# Mutating an antibody Fv against a Tepidanaerobacter helix-turn-helix domain protein

Target sequence: MESLKTIGERIKYARKLKGLTQNDIYKLTGISSGNLSDIENNKVLPSANALISLKRELGVSIDWILTGEADVAFDKKQNKSPSDIGKLSPNEIDILLKYRKLDDVDKEEIDAIIDIKLHRKNKKYLS

Starting Fv sequence: VH: DVQLQESGPGLVKPSQSLSLTCTVTGYSITSGHILNWIRQFPGNELEWMGYIDYEGDTYYNPSLKSRISITRDTSKNQFFLQLNPVTTEDTATYYCARNMPPKTAMGYWGQGTLVTVSA VL: DIKMTQSPSLMSASPGEKVTMTCSASSSLLYLYWYQQKPRSSPKPWIYLTSNLESGVPARFSGSGSGTSYSLTISSMEAEDAATYYCQQIFNLPWTFGAGTKLEIK

Backbone model:
Amino acid sequence: MESLKTIGERIKYARKLKGLTQNDIYKLTGISSGNLSDIENNKVLPSANALISLKRELGVSIDWILTGEADVAFDKKQNKSPSDIGKLSPNEIDILLKYRKLDDVDKEEIDAIIDIKLHRKNKKYLS
Amino acid sequence: DVQLQESGPGLVKPSQSLSLTCTVTGYSITSGHILNWIRQFPGNELEWMGYIDYEGDTYYNPSLKSRISITRDTSKNQFFLQLNPVTTEDTATYYCARNMPPKTAMGYWGQGTLVTVSA
Amino acid sequence: DIKMTQSPSLMSASPGEKVTMTCSASSSLLYLYWYQQKPRSSPKPWIYLTSNLESGVPARFSGSGSGTSYSLTISSMEAEDAATYYCQQIFNLPWTFGAGTKLEIK
């Protein structure tokens, strides 16, 4: 009977949902099966490097691993509607305020730089 | 190719034990997937009852208050539900189902078996 | 337990109409799942990880949402879409389903 109350329980749960053995995690991350077993049984805490690797391989957020709470501000790569910006972070607000102070020529230059950076990114391979 | 099929008695008396078998073909039940029991009440509500994972660990819905047991026989590629004791409120269609990594949705469902609990 | 609330419980739509149904959770989730069920059949996976269509699901279906609020949309209703749709969370145990939205063709 579980509510996934510990760091170890959440890691084990996410691993099991992905159908991965502890040895599979070792192959993917370098975290030994013994260390992962200790982490999953709450005998030790995962290191920062372990958290980064587990987040990537299990498809979960570090905040969720550590707290059990969903971080709705966590930016998972998903299709976000341009008309649904959602809540802006303090850094995003600061960037927007700076952009608004630019004149039209400089705004056009910033827009172009953003477009160039987006084109440099590999195409989304959603077939 | 993967198939799950429920079997067991369709009629059970109150206070007795309900036992169901899920027979799995096309895939070994030790091979990396989670196996569930879900029931659907006459009003169409779905309740997840519990699962057994590919390493044999079980997790149960607290609503069943230790009345539930899920076990498996890896040599027969089967897993089992036991609910004891039952009441008329346990009348439902019972499904076994398998999650599909990496999508994690329950992608393979049996056809379901109706179990009626009545005196 | 995370309670899943679907709305409406019953709706009708004519062929070609846009259909939207909602699913809300009592606490924030990372992802949501949708199942389609027709009479005398088991539920079928329909949308996984909030917005991804299962194989064979027509492109007129879409899923969206985040946090506690999610929706399933059919851009243009067809008769074969008449079914009951269930949302599900697997963010926490126990796993829970919504009560379903029954969609009928007019």

The starting Fv sat against a helical stretch of the target from Lys12 to Lys18 and the following loop, also reaching target Leu4, Trp64 and Ala70. Residues are numbered sequentially along each chain, without an antibody numbering scheme.

Nothing was measured: all structures and effects on binding were computed. Each mutant was compared with the parent sequence, meaning the best design up to that point.

## Light-chain Tyr31→Asn

Light-chain Tyr31, in CDR-L1, only grazed target Gly59. The Tyr31→Asn mutant showed essentially unchanged predicted binding, and the parent sequence was kept. Asn31 made no lasting contact and the Fv moved on the target. The original contact was probably too slight to matter much.

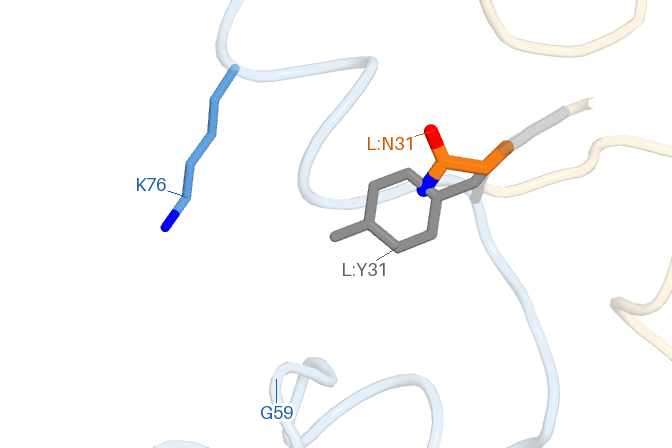
Light-chain Tyr31→Asn with target Gly59 and Lys76, showing the old side chain in gray, the new in orange and target residues in blue. The close-ups each come from a single predicted structure, whose polar contacts are dashed; the text counts only contacts that most of the models share.

## Heavy-chain Tyr60→Gly

Heavy-chain Tyr60, in CDR-H2, had no consistent contact with the target. Replacing it with glycine seemed not to matter for modelled binding, so tyrosine stayed. Gly60 was equally uninvolved, although neighbouring heavy-chain Tyr59 now met target Met1. Position 60 appeared to lie outside the interface.

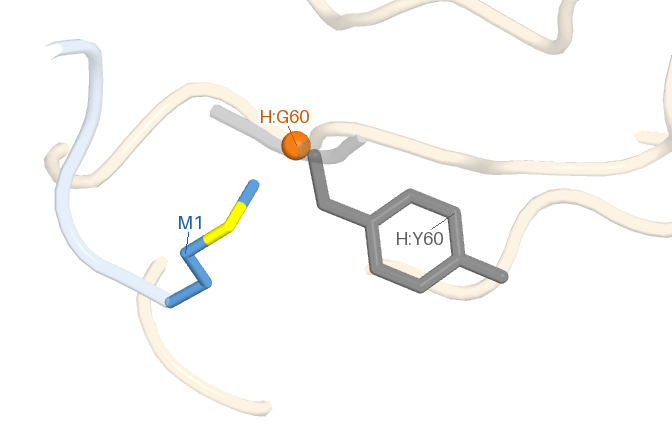
Heavy-chain Tyr60→Gly with target Met1.

## Heavy-chain Asp53→Val

Heavy-chain Asp53, in CDR-H2, lay against target Lys16 and formed a salt bridge with it. Versus the parent sequence, Asp53→Val was predicted to bind far worse and was discarded. The complex could not be modelled reliably. Valine is similar in size but uncharged, suggesting that the lysine needed its acidic partner.

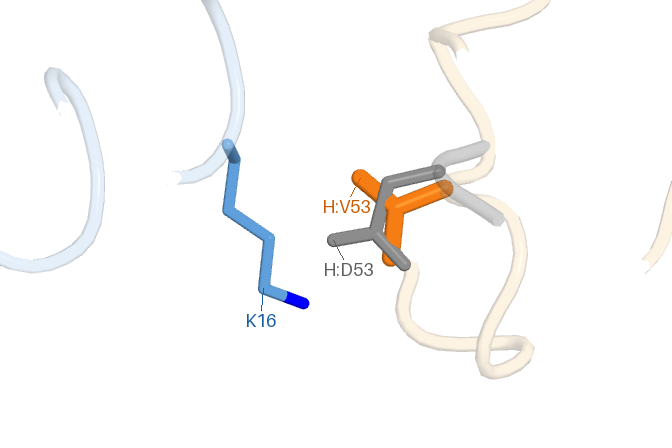
Heavy-chain Asp53→Val, overlaid on the parent's pose, with target Lys16.

## Heavy-chain Asp53→Tyr

The same aspartate, paired with target Lys16, was changed to tyrosine. Computed binding fell sharply, and Asp53 was retained. No dependable binding arrangement emerged. An aromatic ring can interact with a lysine's positive charge, but here it apparently could not replace the salt bridge.

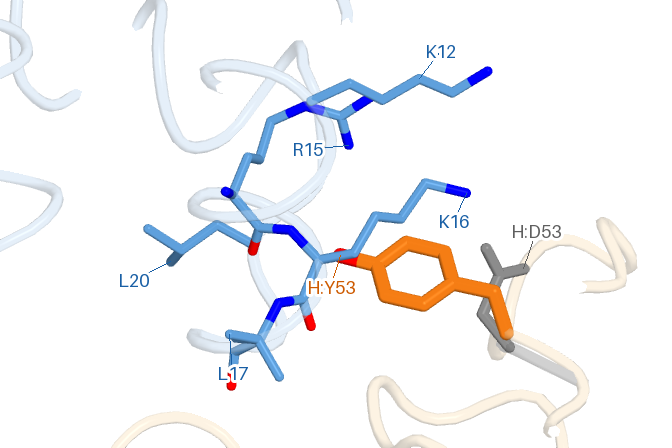
Heavy-chain Asp53→Tyr, overlaid on the parent's pose, with target Lys12, Arg15, Lys16, Leu17 and Leu20.

## Heavy-chain Asp53→Ser

Serine replaced the carboxylate facing target Lys16 with a small hydroxyl group. This mutant was expected to lose much of its affinity and was dropped. Its position on the target was uncertain. Since serine is unlikely to crowd anything, the missing charge was the likelier cause.

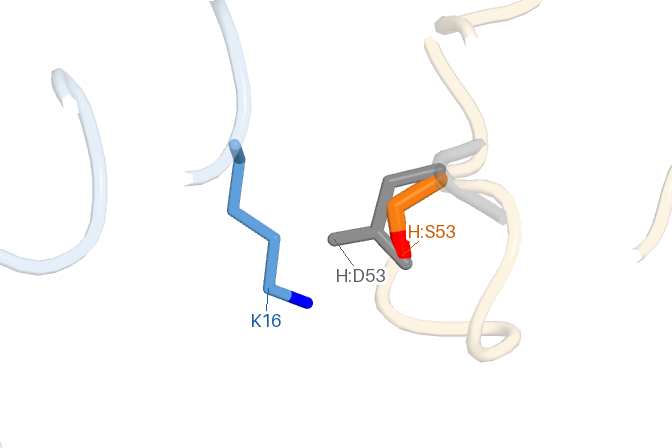
Heavy-chain Asp53→Ser, overlaid on the parent's pose, with target Lys16.

## Heavy-chain Ile34→Glu

Heavy-chain Ile34, in CDR-H1, rested against target Lys16 and Leu17. The Ile34→Glu mutant showed much poorer predicted binding and was not kept. It could not be placed with confidence. Despite the nearby lysine, this spot probably needed a nonpolar group, since burying a carboxylate against leucine means stripping away its water.

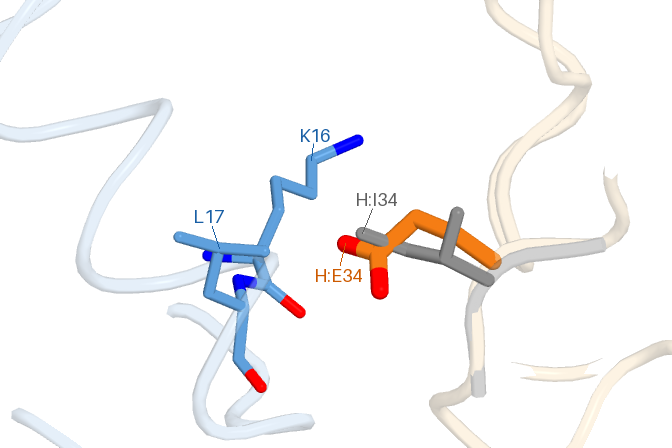
Heavy-chain Ile34→Glu, overlaid on the parent's pose, with target Lys16 and Leu17.

## Heavy-chain Tyr51→Lys

Heavy-chain Tyr51, in CDR-H2, made marginal contact with target Tyr13. Lysine here seemed to hurt modelled binding severely, so the parent sequence stood. No trustworthy complex was obtained, which so slight a contact does not explain. The ring may have supported neighbouring binder loops, or the basic target surface may have repelled the lysine.

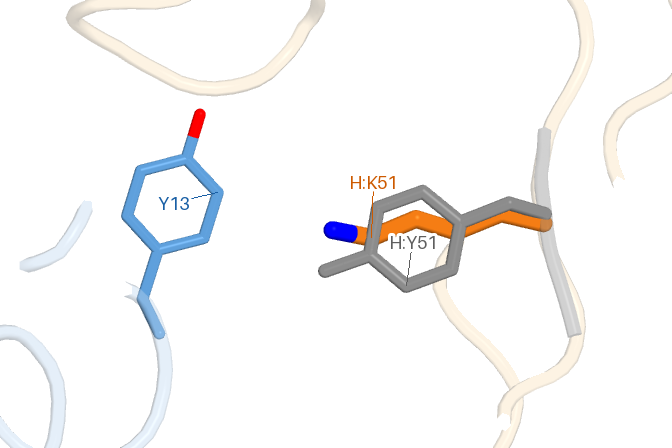
Heavy-chain Tyr51→Lys, overlaid on the parent's pose, with target Tyr13.

## Heavy-chain Asp53→Pro

Proline took the place of the aspartate bridging to target Lys16. Versus the parent sequence, this mutant was predicted to bind far worse and was set aside. Its placement was unresolved. Proline may strain the loop, but valine, tyrosine, serine and proline all lack negative charge, the simplest explanation for their shared result.

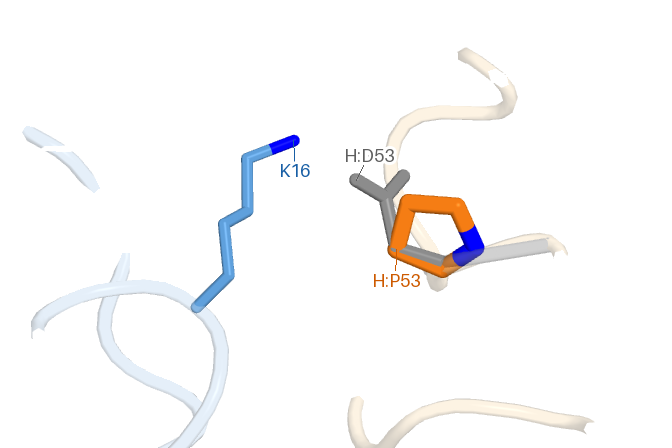
Heavy-chain Asp53→Pro, overlaid on the parent's pose, with target Lys16.

## Heavy-chain Pro102→Arg

Heavy-chain Pro102, in CDR-H3, brushed target Lys18. Computed binding after Pro102→Arg was about the same, and proline stayed. The Fv repositioned, and Arg102 formed a salt bridge with target Asp111. Heavy-chain Arg98 and Lys103 paired with target Glu108 and Asp104, respectively, and heavy-chain Tyr108 met target Val105. However, heavy-chain Thr104 left target Leu17. The gains may merely have offset that loss, as exposed salt bridges often contribute little.

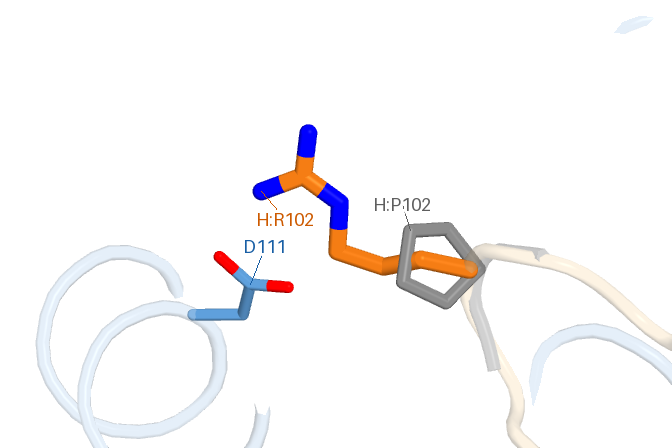
Heavy-chain Pro102→Arg with target Asp111, the parent overlaid on the mutant's pose.

## Heavy-chain Gly32→Asn

Heavy-chain Gly32, in CDR-H1, only just reached target Gly19. The Gly32→Asn mutant was expected to gain affinity and became the parent sequence. Asn32 settled against target Gly19, the Fv shifted, and light-chain Leu30 gained contact with target Val60. A target glycine leaves its backbone accessible, which plausibly suited a compact amide.

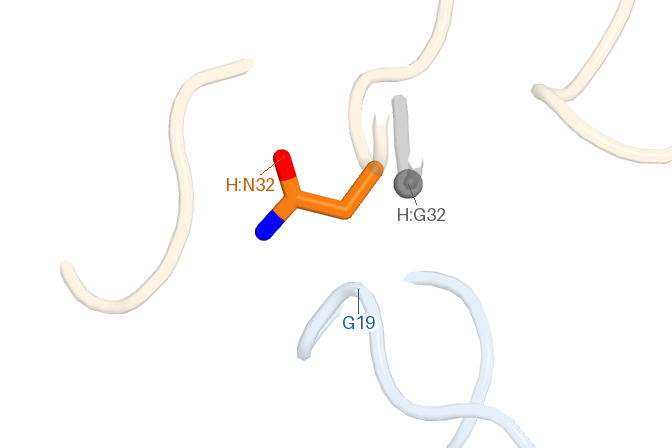
Heavy-chain Gly32→Asn with target Gly19.

## Heavy-chain Asn32→Glu

The new heavy-chain Asn32, lying against target Gly19, was changed to glutamate. This mutant showed poorer predicted binding, so asparagine remained. Glu32 still met target Gly19, but light-chain Leu30 lost a contact with target Trp64. Glutamate is longer and cannot donate a side-chain hydrogen bond, so it may have fitted this backbone less well.

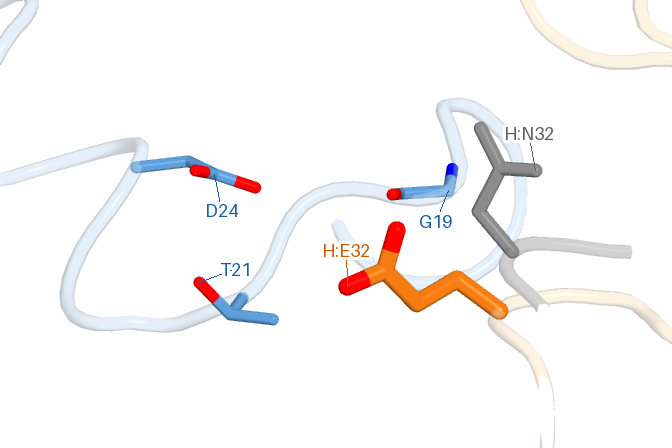
Heavy-chain Asn32→Glu with target Gly19, Thr21 and Asp24.

## Heavy-chain Pro101→Trp

Heavy-chain Pro101, in CDR-H3, nestled against target Lys18 and Gly19. Tryptophan seemed to hurt modelled binding and was not adopted. Trp101 retained only the Lys18 contact, and the Fv moved. Heavy-chain Thr104 lost target Leu17, while light-chain Leu30 lost target Val60 and Trp64. The large ring probably disturbed a close fit.

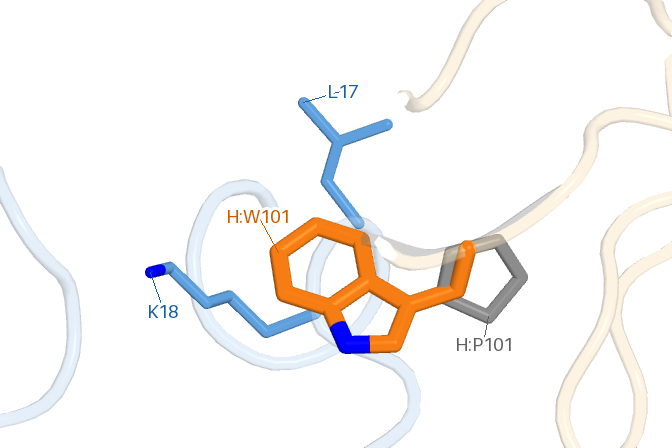
Heavy-chain Pro101→Trp with target Leu17 and Lys18, the parent overlaid on the mutant's pose.

## Heavy-chain Pro101→Glu

The same proline, beside target Lys18 and Gly19, was replaced by glutamate. Versus the parent sequence, the mutant was predicted to bind worse, and Pro101 stayed. Glu101 held no stable contact, even with the lysine. Both substitutions suggested that proline's compact, rigid shape suited this spot.

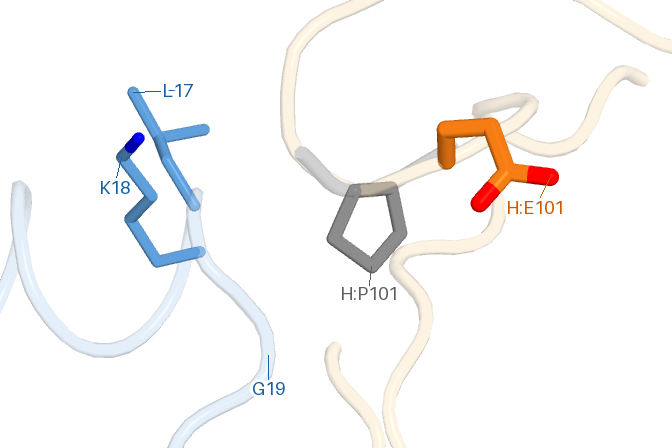
Heavy-chain Pro101→Glu with target Leu17, Lys18 and Gly19.

## Light-chain Trp95→Leu

Light-chain Trp95, in CDR-L3, hydrogen-bonded to target Tyr13 and pressed against both Tyr13 and Leu17. Computed binding after Trp95→Leu improved greatly, making this mutant the parent sequence. Leu95 itself only skimmed target Tyr13, but the Fv resettled. Light-chain Phe91 left target Glu69 and Ala70, met target Leu17 and Val60, and gained a backbone hydrogen bond to target Trp64. Removing the bulky indole probably let Phe91 seat better on this hydrophobic patch.

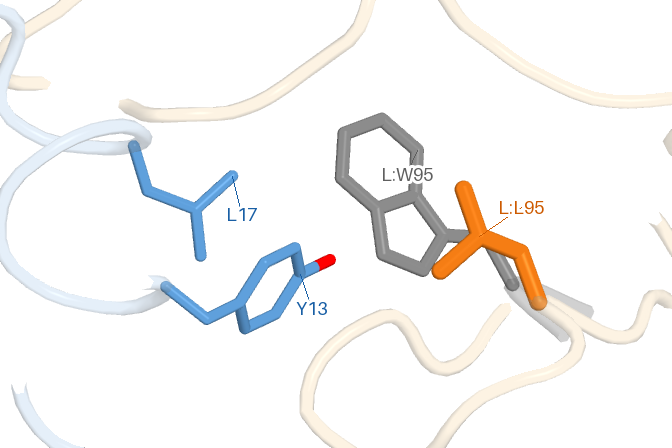
Light-chain Trp95→Leu with target Tyr13 and Leu17.

## Heavy-chain Tyr54→Phe

Heavy-chain Tyr54, in CDR-H2, lay along target Lys16 and Gly19 and hydrogen-bonded to the backbone of target Leu20. The Tyr54→Phe mutant was expected to keep about the same affinity, and tyrosine was retained. Phe54 preserved both ring contacts without the hydrogen bond, so the hydroxyl appeared dispensable.

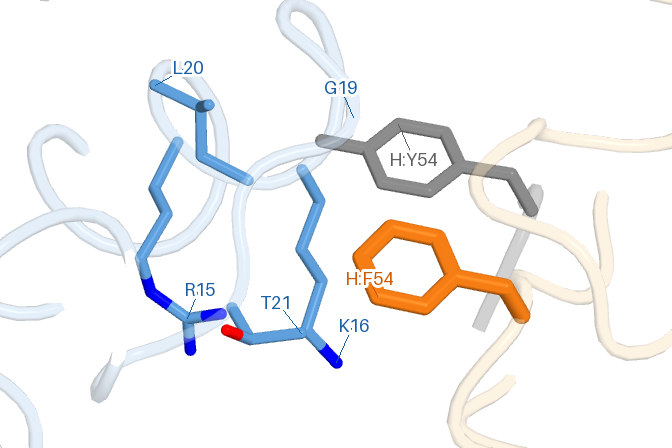
Heavy-chain Tyr54→Phe with target Arg15, Lys16, Gly19, Leu20 and Thr21.

## Light-chain Leu93→Ile

Light-chain Leu93, in CDR-L3, touched target Ser3, Leu4 and Tyr13. The Leu93→Ile mutant showed poorer predicted binding and was discarded. Ile93 reached only target Leu4. Isoleucine branches closer to the backbone, so its shape probably could not span the same surface.

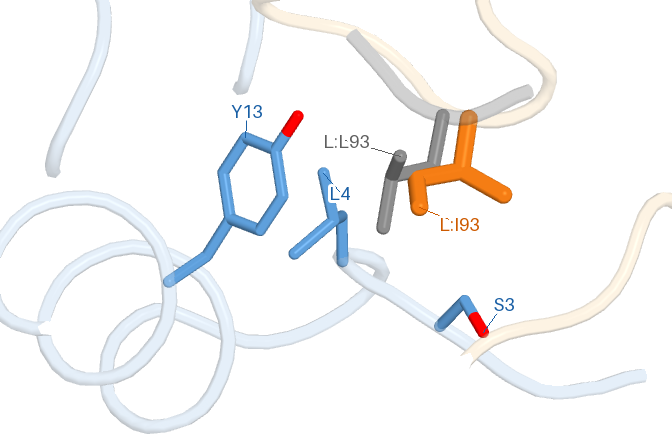
Light-chain Leu93→Ile with target Ser3, Leu4 and Tyr13, the parent overlaid on the mutant's pose.

## Heavy-chain Thr104→Leu

Heavy-chain Thr104, in CDR-H3, sat against target Leu17. Leucine here seemed to hurt modelled binding, and threonine stayed. Leu104 touched target Leu17 and Lys18, but heavy-chain Pro102 lost its backbone hydrogen bond to that lysine. The larger side chain may have nudged the loop out of place.

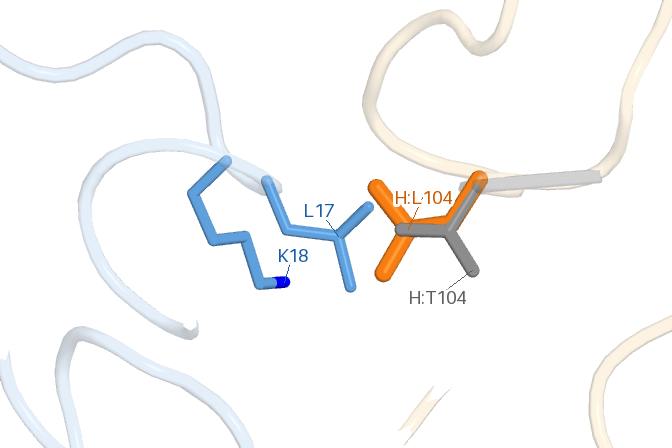
Heavy-chain Thr104→Leu with target Leu17 and Lys18, the parent overlaid on the mutant's pose.

## The resulting design

The best design carried heavy-chain Gly32→Asn + light-chain Trp95→Leu. It was predicted to bind far better than the starting Fv, with moderate confidence in the modelled interface.

Final Fv sequence: VH: DVQLQESGPGLVKPSQSLSLTCTVTGYSITSNHILNWIRQFPGNELEWMGYIDYEGDTYYNPSLKSRISITRDTSKNQFFLQLNPVTTEDTATYYCARNMPPKTAMGYWGQGTLVTVSA VL: DIKMTQSPSLMSASPGEKVTMTCSASSSLLYLYWYQQKPRSSPKPWIYLTSNLESGVPARFSGSGSGTSYSLTISSMEAEDAATYYCQQIFNLPLTFGAGTKLEIK

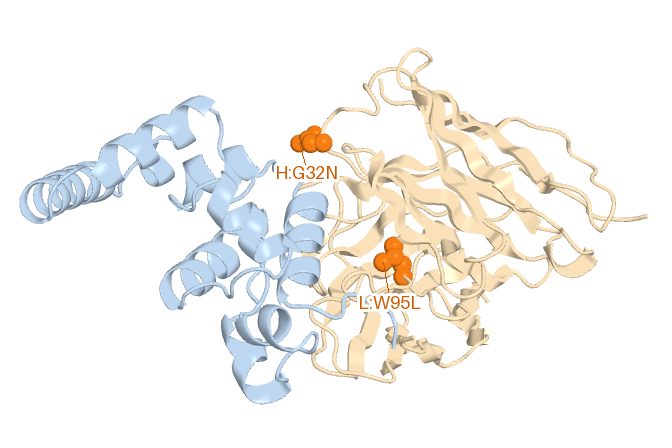
The final complex, with the target pale blue, the binder pale orange and side chains that differ from the start as orange spheres.

## What this target wants from a binder

The predictions favored negative charge at heavy-chain Asp53, facing target Lys16. Heavy-chain Glu55 and Asp57 also paired with that lysine, and with target Arg15 and Lys12 respectively, though neither was varied.

Around target Leu17 to Gly19, they favored nonpolar Ile34, compact Pro101 and small Thr104 on the heavy chain. Heavy-chain Asn32 supplied an amide that hydrogen-bonded to the Gly19 backbone in the final model. Heavy-chain position 54 accepted either tyrosine or phenylalanine.

On the light chain, they favored Leu93 against target Ser3, Leu4 and Tyr13, and leucine over tryptophan at 95, apparently making room for Phe91 against target Leu17, Val60 and Trp64.

The predictions argued against removing the charge at heavy-chain 53, placing glutamate at heavy-chain 32, 34 or 101, putting lysine in place of heavy-chain Tyr51, enlarging heavy-chain 101 or 104, and using isoleucine at light-chain 93.